The surface this binder covers is a patch of helices, strands and connecting loops on a winged helix-turn-helix transcriptional regulator from Nakamurella. The binder is an antibody Fv whose heavy chain lies mainly over the helices and whose light chain lies over the strands and a neighbouring loop. Every structure and effect on binding described here is computed, not measured in a laboratory.

Target sequence: MRGPMLAKIGRALTRDSGLSLPDYEVLVALSESDEGVVHVQDLLRSTDWEASRMSHHLSRMQTRGLVLRRPCPSDGRSSEVVLTRAGRTAIEQAAPRHVRAVRAEFIDLLSDEQLRVLGEIDQVIVEHLGDAAQLSGDCGTAEPGPDAR

Starting design: VH: DVQLQESGPSLVKPSQTLSLTCSVTGDSISSGEWSWIRKFPGNRLEYMGFVYFTGSTNYNPSLKSRISITRDTSKNQYYLDLNSVTTEDTATYYCANGHDEYWGQGTLVTVSA VL: DIVLTQSPATLSVTPGNSVSLSCRASQSVSMRLHWYQQKSHESPRLLIKYASVLQSGIPSRFSGSGSGTDFTLSINSVETEDFGMYFCQQDFIEPVTFGGGTKLEIK

Computed backbone of the complex, before any changes:
């Protein structure tokens, strides 16, 4: 994630909001939850980050008051990530300007044809990388079955 | 350690503007949210609002026509202005960080003729 | 506005005994319910965030539970320093609101 375009978008995000691109990615994933709570495993899946990177970054975000980790209520061995009020304010303030920056530095530079071709290229690569592995760990979305064990 | 301290007048006349300052040490108001809360006689707490580090604000709707929260990052201070006060605005006023983890010691403001 | 109803209004307890304080919300606030302590002549002190997360520096005899509309702050083996006012706060639905408080006093 270190092309000149991403670096420029990242600098604008930091200047305008005080958030890094990794901060923004985590906050967006959390903000898409109705209650602002997501299992760590679901964050890993949606961001494609490795667990040690996520754990380290969440700790820094928690120190800044943007998120908080707590044990899952249904399973005390796993954890969930809570979007704090400060984190929600941060993502809500940042998102409109960040979307405009992404459009200006990427989307608006491409023709409709180029965007379609890029989408086709992504689809080919995603299909190759495969539907072979899907991992799921649930905390706050306990299985509907009546008996746990 | 983070410390917040309220300052301003302890007595304000009805119809005037109540103006308070929160001075913050041990943390920068250049990030996060910075709040004002008041406690009425009888121990009722009311969340008044906050200013986000960008200058954006969120106010309790019950106060929205009268309240203004602003900041000066160069002084590491933020401010409360409450217009057109009445005796019902008599309370102890607290500033707090956006996590409500650290509160100032509070300042009693009496609104009286 | 979300109304938080705390009960009892006053709770008398002998040091060494355990107590539970209740906070009920007029509608669901998910787990976004926080607990504060305020002793005489002091500012409020955050005890518990998000229903159950004990804050740094708070004794482990404090614990919190609940979600949705019903929340409990528990104090195991009350100590003399615990007497004072306890408030719940929700920040799920704006505006942020507080409960009316429970006074914990020596029996």
């Amino acid at each position: 994630m270190r092309g000149p375009m991403l670096a420029k978008i990242g600098r604008a995000l930091t200047r305008d909001s005080g958030l890094s691109l990794p901060d923004y990615e985590v906050l967006v994933a959390l903000s898409e939850s109705d209650e602002g709570v997501v299992h760590v495993q679901d964050l890993l899946r949606s961001t494609d980050w490795e667990a040690s990177r996520m754990s380290h970054h969440l700790s820094r975000m928690q120190t800044r008051g943007l998120v908080l980790r707590r044990p899952c209520p249904s399973d005390g061995r796993s954890s969930e990530v809570v979007l704090t009020r400060a984190g929600r304010t941060a993502i809500e303030q940042a998102a409109p300007r960040h979307v405009r920056a992404v459009r200006a530095e990427f989307i608006d530079l491409l023709s409709d044809e180029q965007l379609r071709v890029l989408g086709e290229i992504d689809q080919v690569i995603v299909e190759h990388l495969g539907d072979a592995a899907q991992l799921s760990g649930d905390c706050g979305t306990a299985e509907p079955g009546p008996d746990a064990r | 350690d983070v410390q917040l301290q309220e300052s301003g007048p302890s007595l304000v006349k009805p119809s005037q503007t109540l103006s308070l300052t929160c001075s913050v040490t041990g943390d920068s108001i250049s990030s996060g949210e910075w709040s004002w809360i008041r406690k009425f006689p009888g121990n009722r707490l009311e969340y008044m609002g906050f200013v986000y580090f960008t200058g954006s604000t969120n106010y309790n709707p019950s106060l929205k026509s009268r309240i203004s929260i602003t900041r000066d990052t160069s002084k590491n201070q933020y401010y409360l202005d409450l217009n057109s006060v009445t005796t019902e605005d008599t309370a102890t006023y607290y500033c707090a960080n956006g996590h409500d983890e650290y509160w100032g010691q509070g300042t009693l403001v009496t609104v009286s003729a | 506005d979300i109304v938080l109803t705390q009960s009892p209004a006053t709770l008398s307890v002998t040091p060494g005994n355990s107590v539970s304080l209740s906070c009920r919300a007029s509608q669901s606030v998910s787990m976004r319910l926080h607990w504060y302590q305020q002793k005489s002549h002091e500012s409020p002190r955050l005890l518990i965030k998000y229903a159950s997360v004990l804050q740094s520096g708070i004794p482990s005899r404090f614990s919190g539970s609940g979600s949705g509309t019903d929340f409990t702050l528990s104090i195991n083996s009350v100590e003399t320093e615990d007497f004072g006012m306890y408030f719940c706060q929700q920040d799920f639905i704006e505006p942020v609101t507080f409960g009316g408080g429970t006074k914990l006093e020596i029996k």

Numbering is sequential along each chain, and residues without a heavy-chain or light-chain label belong to the target. Each variant is compared with the parent, the best design so far.

## Variant 1

Problem: Is heavy-chain S56W worth making?

Solution: Probably not; binding is predicted to fall. In CDR-H2, heavy-chain Ser56 hydrogen-bonds to target Gln93, whereas tryptophan only rests against it. The added surface apparently does not repay the lost bond. The starting design remains the parent.

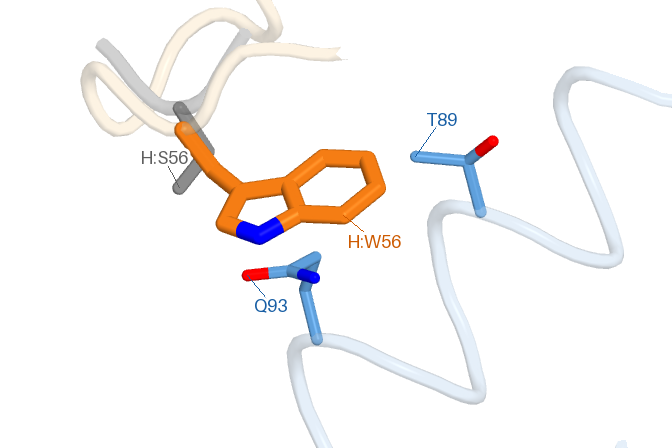
Heavy-chain S56W beside target Thr89 and Gln93, with the old side chain gray, the new one orange and target residues blue. Dashes in these pictures mark polar contacts in a single prediction; a bond that most other predictions lack is treated as absent in the text.

## Variant 2

Problem: Tighter or looser binding after heavy-chain E33L?

Solution: Tighter, by prediction. In CDR-H1, glutamate forms a salt bridge with target Arg85, touches Ala86 and Thr89, and hydrogen-bonds to Thr89. Leucine gives up the polar bonds and nestles against the same residues. Elsewhere, heavy-chain Phe53 loosens from Ser17, the heavy-chain Gly98 backbone loses its bond to Arg85, and light-chain Tyr50 leaves Thr84.

Leucine plausibly suits the methyl groups and arginine stem of this helix, and it avoids the cost of stripping water from a charge. The mutation is carried forward.

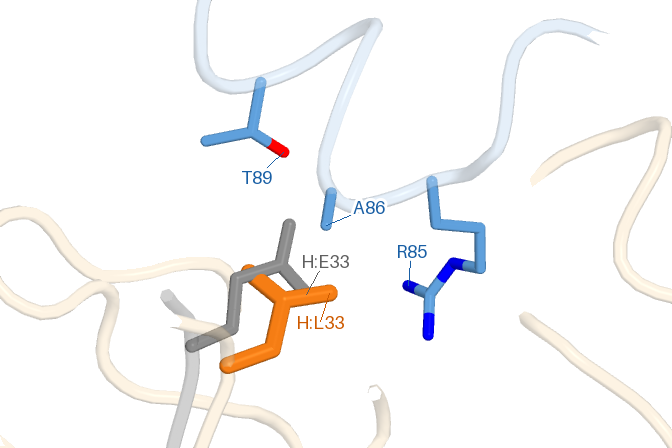
Heavy-chain E33L with target Arg85, Ala86 and Thr89.

## Variant 3

Problem: Can heavy-chain Y52K with light-chain R32V and Y50L be regarded as beneficial for engaging the target?

Solution: No, the set is predicted to be highly detrimental. In the parent, heavy-chain Tyr52 covers target Thr89, Ala90 and Gln93. Light-chain Arg32 hydrogen-bonds to the backbone of Glu35, Gly36 and Leu83, and light-chain Tyr50 lies against Leu68 and Val82. The variant cannot be placed reliably on the target, perhaps because several anchors change at once, so no single mutation takes the blame. The parent stays.

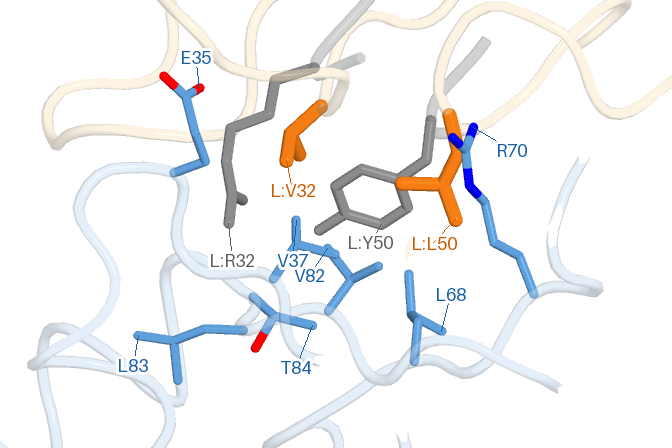
Light-chain Y50L and R32V with target Glu35, Leu68, Arg70, Val82 and Leu83.

## Variant 4

Problem: Is binding worse or better with heavy-chain F50I and T54A plus light-chain F92G?

Solution: Worse, as modelled. Heavy-chain Phe50 presses on target Arg85 and Thr89, while isoleucine only grazes Arg85. Alanine cannot keep the hydrogen bond from heavy-chain Thr54 to Gln93, and glycine drops the contact of light-chain Phe92 with Glu35. Heavy-chain Leu33 and Tyr52 also lose some hold on the helix, although contacts with Leu66 and Arg85 appear elsewhere. The smaller side chains probably loosen the fit, but their effects cannot be separated. None is kept.

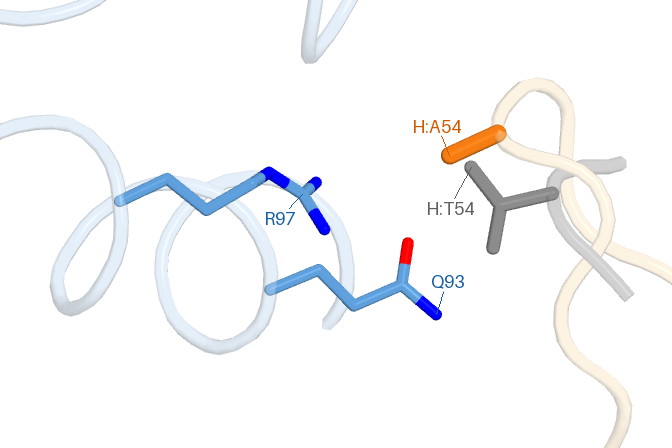
Heavy-chain T54A with target Gln93 and Arg97.

## Variant 5

Problem: Is the binder, now carrying heavy-chain Leu33, improved by heavy-chain S56W?

Solution: It appears not; predicted binding worsens. Tryptophan lies against target Thr89 and Gln93, and new contacts form elsewhere with Arg85, Arg88 and Gln93. However, the serine's hydrogen bond to Gln93 goes, as does that from light-chain Ser52 to Arg70. These losses may outweigh the gains, and the parent is unchanged.

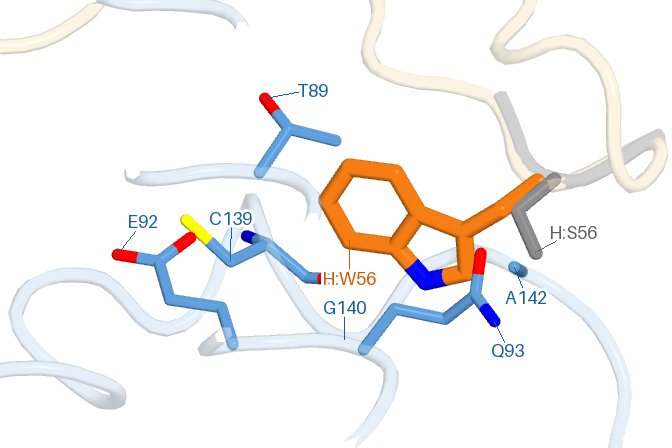
Heavy-chain S56W near target Thr89, Glu92 and Gln93, with the old binder laid onto the new pose.

## Variant 6

Problem: Is it worth combining heavy-chain F53M and H99Y with light-chain S52D?

Solution: Probably not; binding is predicted to fall sharply. In the parent, heavy-chain Phe53 brushes target Ser17, heavy-chain His99 hydrogen-bonds to the Gly65 backbone, and light-chain Ser52 bonds to Arg70. Aspartate might look a natural partner for that arginine, but no dependable complex emerges, so the contacts cannot show which mutation does the harm. All are discarded.

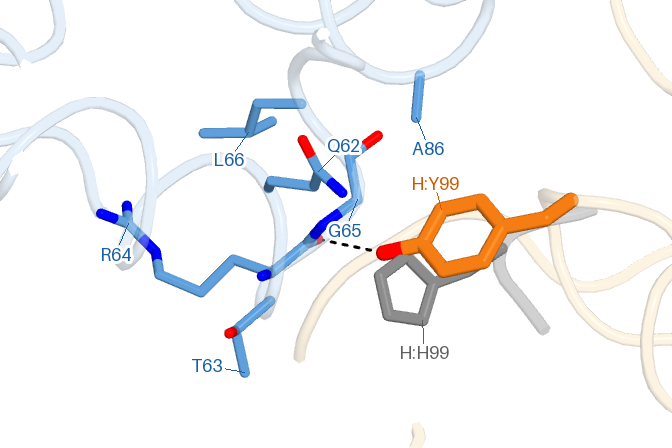
Heavy-chain H99Y with target Arg64, Gly65, Leu66 and Ala86.

## Variant 7

Problem: Tighter or looser binding after light-chain I93T?

Solution: Neither, really; the prediction is about the same. Neither isoleucine nor threonine at this CDR-L3 position keeps a lasting contact with the target, which probably explains the indifference. The parent retains isoleucine.

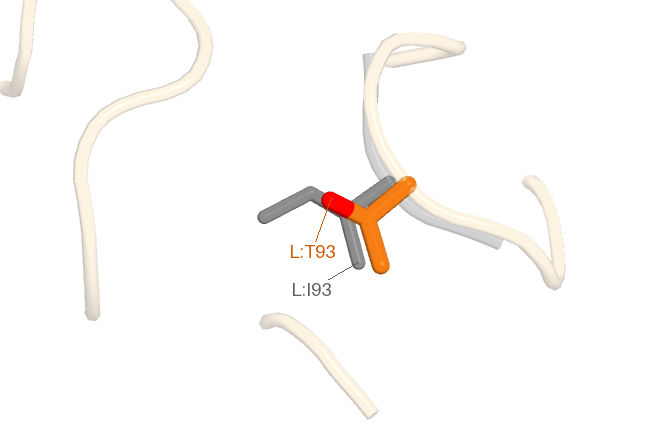
Light-chain I93T, with no target residue close enough to draw.

## Variant 8

Problem: Can light-chain D91W be considered beneficial for target engagement?

Solution: No, it is predicted to be severely detrimental. In CDR-L3, light-chain Asp91 sits against target Arg85, and with tryptophan the binding arrangement becomes uncertain. A large neutral ring may crowd an arginine that a small acidic side chain accommodates. Aspartate stays.

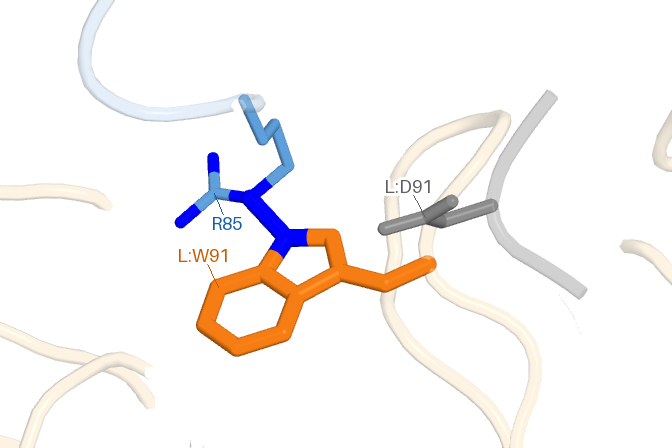
Light-chain D91W with target Arg85.

## Variant 9

Problem: Is binding to the target worse or better with heavy-chain H99N?

Solution: Better, according to the prediction. In CDR-H3, histidine touches target Gly65 and hydrogen-bonds to its backbone. Asparagine bonds to the backbone of both Gly65 and Ala86, suggesting that its compact amide can bridge the loop and the helix.

Around Arg85, light-chain Asp91 turns its contact into a salt bridge and the heavy-chain Gly98 backbone regains its hydrogen bond, while heavy-chain Tyr47 loses its own. Heavy-chain Phe53 also returns to Ser17. This variant becomes the parent.

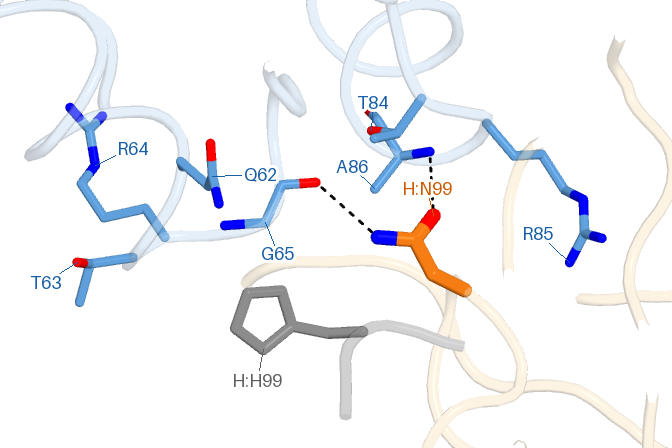
Heavy-chain H99N with target Gly65, Thr84, Arg85 and Ala86.

## Variant 10

Problem: Is this binder improved by heavy-chain S56W and G98N together with light-chain S52N?

Solution: It appears so; computed binding improves. Heavy-chain Trp56 trades the hydrogen bond to target Gln93 for contact with Thr89 and Gln93. Heavy-chain Asn98 gives up the backbone bond to Arg85 and skims Arg64, Gly65 and Ala86, while light-chain Asn52 preserves the bond to Arg70. Heavy-chain Tyr47 bonds to Arg85 again, and light-chain Asp91 reverts from a salt bridge to simple contact.

Since heavy-chain S56W alone fares worse in earlier parents, the gain may depend on its companions or on the changed background. The contacts do not settle this. All three mutations are carried forward.

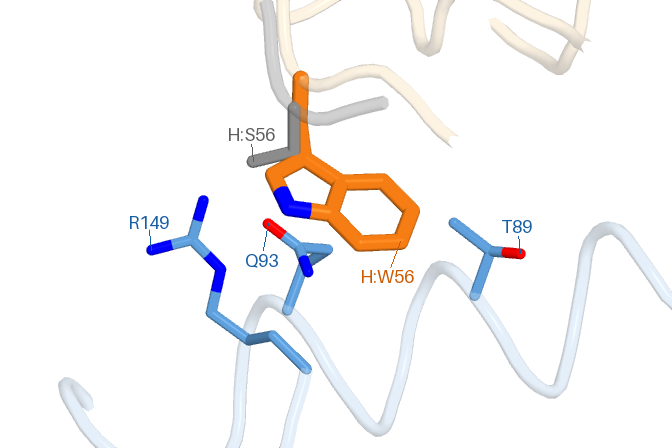
Heavy-chain S56W with target Thr89, Gln93 and Arg149.

## Variant 11

Problem: Would light-chain M31W be worth making?

Solution: Probably not; weaker binding is expected. In CDR-L1, methionine fits against target Val37, Arg70 and Val82. Tryptophan keeps these contacts and adds Gly36, but neighbouring light-chain Arg32 loses its hydrogen bonds to the Glu35 and Gly36 backbone. The rigid ring seems to gain surface at its neighbour's expense. Methionine stays.

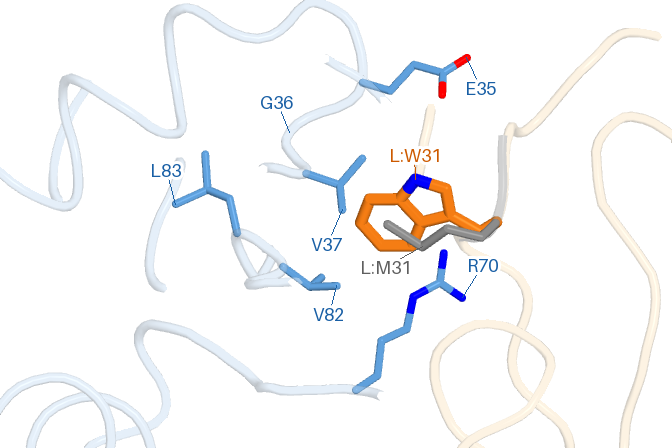
Light-chain M31W with target Glu35, Gly36, Val37, Arg70 and Val82.

## Variant 12

Problem: Tighter or looser binding after light-chain Y50W?

Solution: Much looser, as modelled. In CDR-L2, tyrosine lies across target Leu68, Val82 and Thr84, with its backbone bonded to Arg70. Tryptophan retains all but Thr84, yet light-chain Met31 parts from Val37 and Val82, and light-chain Asn52 loses its bond to Arg70. The wider ring probably disturbs how the light chain sits on the strands. The parent stands.

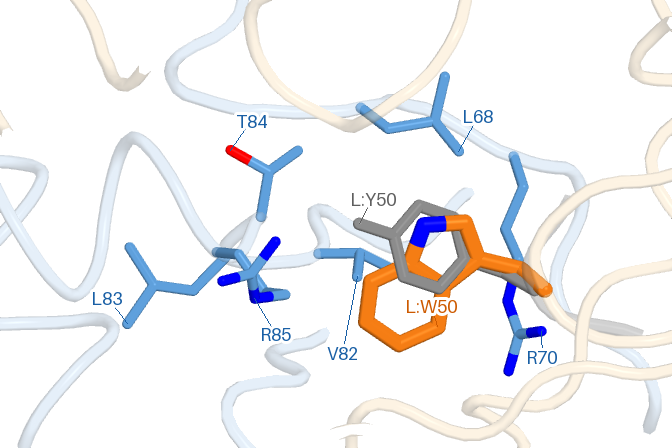
Light-chain Y50W with target Leu68, Arg70, Val82 and Thr84.

## Variant 13

Problem: Can heavy-chain N99W be regarded as beneficial for engaging the target?

Solution: No, it is predicted to be strongly detrimental. Asparagine's hydrogen bonds to the backbone of target Gly65 and Ala86 give way to a ring resting on Thr84. Heavy-chain Asp100 also loses its salt bridge with Arg85. New contacts, including a salt bridge from light-chain Glu94 to Arg85, apparently cannot compensate. The site seems to suit a compact polar group, and asparagine stays.

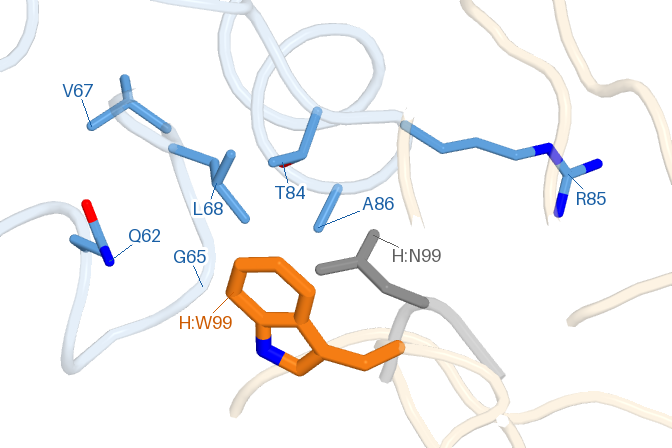
Heavy-chain N99W with target Gly65, Thr84, Arg85 and Ala86.

## Variant 14

Problem: Is binding worse or better with heavy-chain Y52V?

Solution: Far worse, by prediction. This CDR-H2 tyrosine spans target Thr89, Ala90 and Gln93, whereas valine reaches only Thr89. Heavy-chain Leu33 also loses Thr89, and the salt bridge from heavy-chain Asp100 to Arg85 breaks. The ring's reach likely helps seat the heavy chain along the helix. Tyrosine is retained.

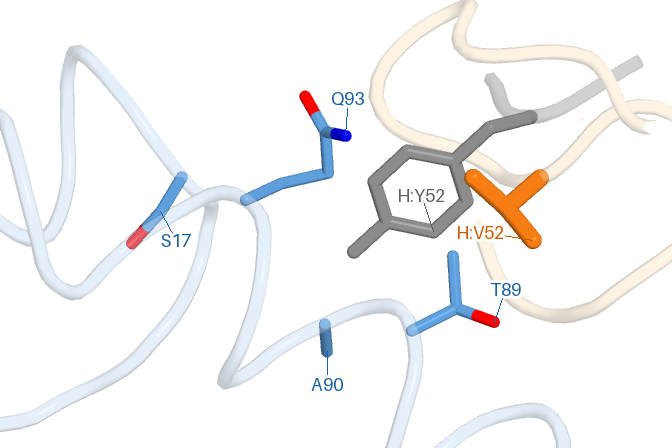
Heavy-chain Y52V with target Ser17, Thr89, Ala90 and Gln93.

## Variant 15

Problem: Is the binder improved by light-chain V96W?

Solution: It appears not; predicted binding worsens greatly. Both side chains at this CDR-L3 position touch target Arg85. With tryptophan, however, the framework residue heavy-chain Tyr47 loses its hydrogen bond and contact with that arginine, and heavy-chain Tyr52 leaves Gln93. Crowding where the chains meet is a likely cause. Valine stays.

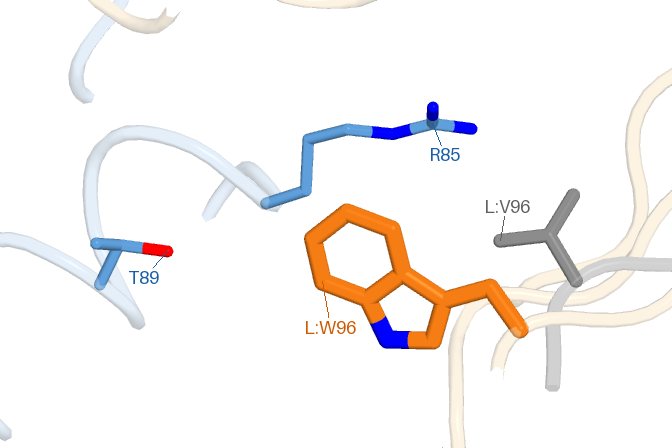
Light-chain V96W with target Arg85 and Thr89.

## Variant 16

Problem: Is heavy-chain F50Y worth trying?

Solution: Probably not; a steep drop in binding is predicted. In CDR-H2, phenylalanine leans on target Thr89, and the tyrosine variant finds no trustworthy placement. The added hydroxyl may lack room or a hydrogen-bond partner, though there are no reliable contacts to confirm this. The parent is kept.

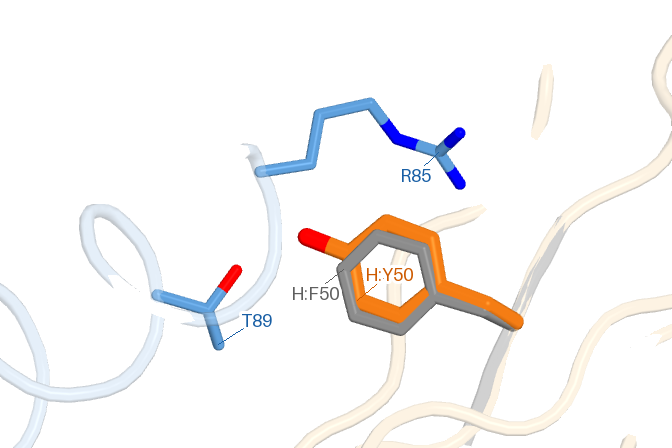
Heavy-chain F50Y near target Arg85 and Thr89, with the variant laid onto the parent's pose.

## Variant 17

Problem: Tighter or looser binding after heavy-chain L33A?

Solution: Looser, as computed. Leucine touches target Arg85, Ala86 and Thr89, while alanine makes no persistent contact. Light-chain Asp91 gains a salt bridge with Arg85, seemingly too little in return. Leucine outperforms both glutamate and alanine, suggesting a need for nonpolar character and sufficient length. Leucine stays.

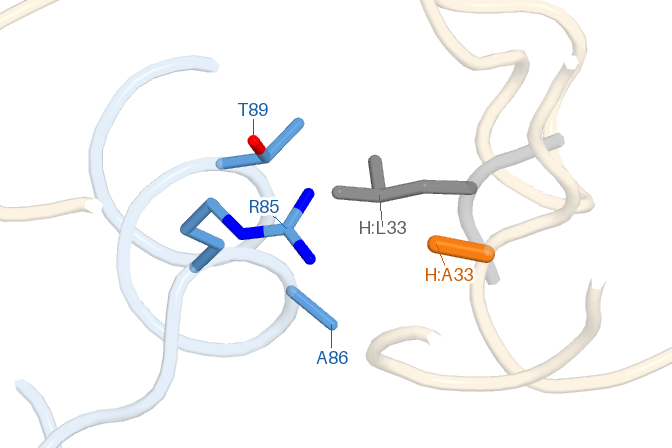
Heavy-chain L33A with target Arg85, Ala86 and Thr89.

## The resulting design

The best design is variant 10, which carries heavy-chain E33L, S56W, G98N and H99N and light-chain S52N. It is predicted to bind far better than the starting design, and its interface is modelled with confidence.

Final design: VH: DVQLQESGPSLVKPSQTLSLTCSVTGDSISSGLWSWIRKFPGNRLEYMGFVYFTGWTNYNPSLKSRISITRDTSKNQYYLDLNSVTTEDTATYYCANNNDEYWGQGTLVTVSA VL: DIVLTQSPATLSVTPGNSVSLSCRASQSVSMRLHWYQQKSHESPRLLIKYANVLQSGIPSRFSGSGSGTDFTLSINSVETEDFGMYFCQQDFIEPVTFGGGTKLEIK

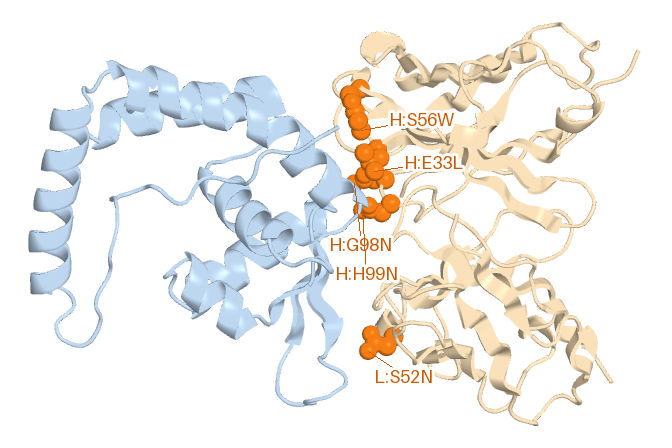
The whole final complex, with the target pale blue, the binder pale orange and side chains that differ from the start as orange spheres.

## What this target wants

The predictions favor a close fit around target Arg85, supplied by heavy-chain Leu33, Tyr47 and Asp100 and light-chain Asp91 and Val96. Along the same helix, they favor a medium-sized nonpolar side chain at heavy-chain position 33 and the rings of heavy-chain Phe50 and Tyr52. A compact amide at heavy-chain position 99 suits the backbone of target Gly65 and Ala86.

Over the strands and adjoining loop, the favored arrangement has flexible light-chain Met31 and aromatic light-chain Tyr50 covering nonpolar surface, with light-chain Arg32 bonding to the target backbone. Heavy-chain Trp56 and Asn98 and light-chain Asn52 are supported only as a set.

The predictions disfavor shortening heavy-chain Leu33 or Tyr52, adding a hydroxyl to heavy-chain Phe50, and placing tryptophan at heavy-chain position 99 or light-chain positions 31, 50, 91 and 96. On this surface, they reward side chains that reach the target while leaving their neighbours' contacts intact.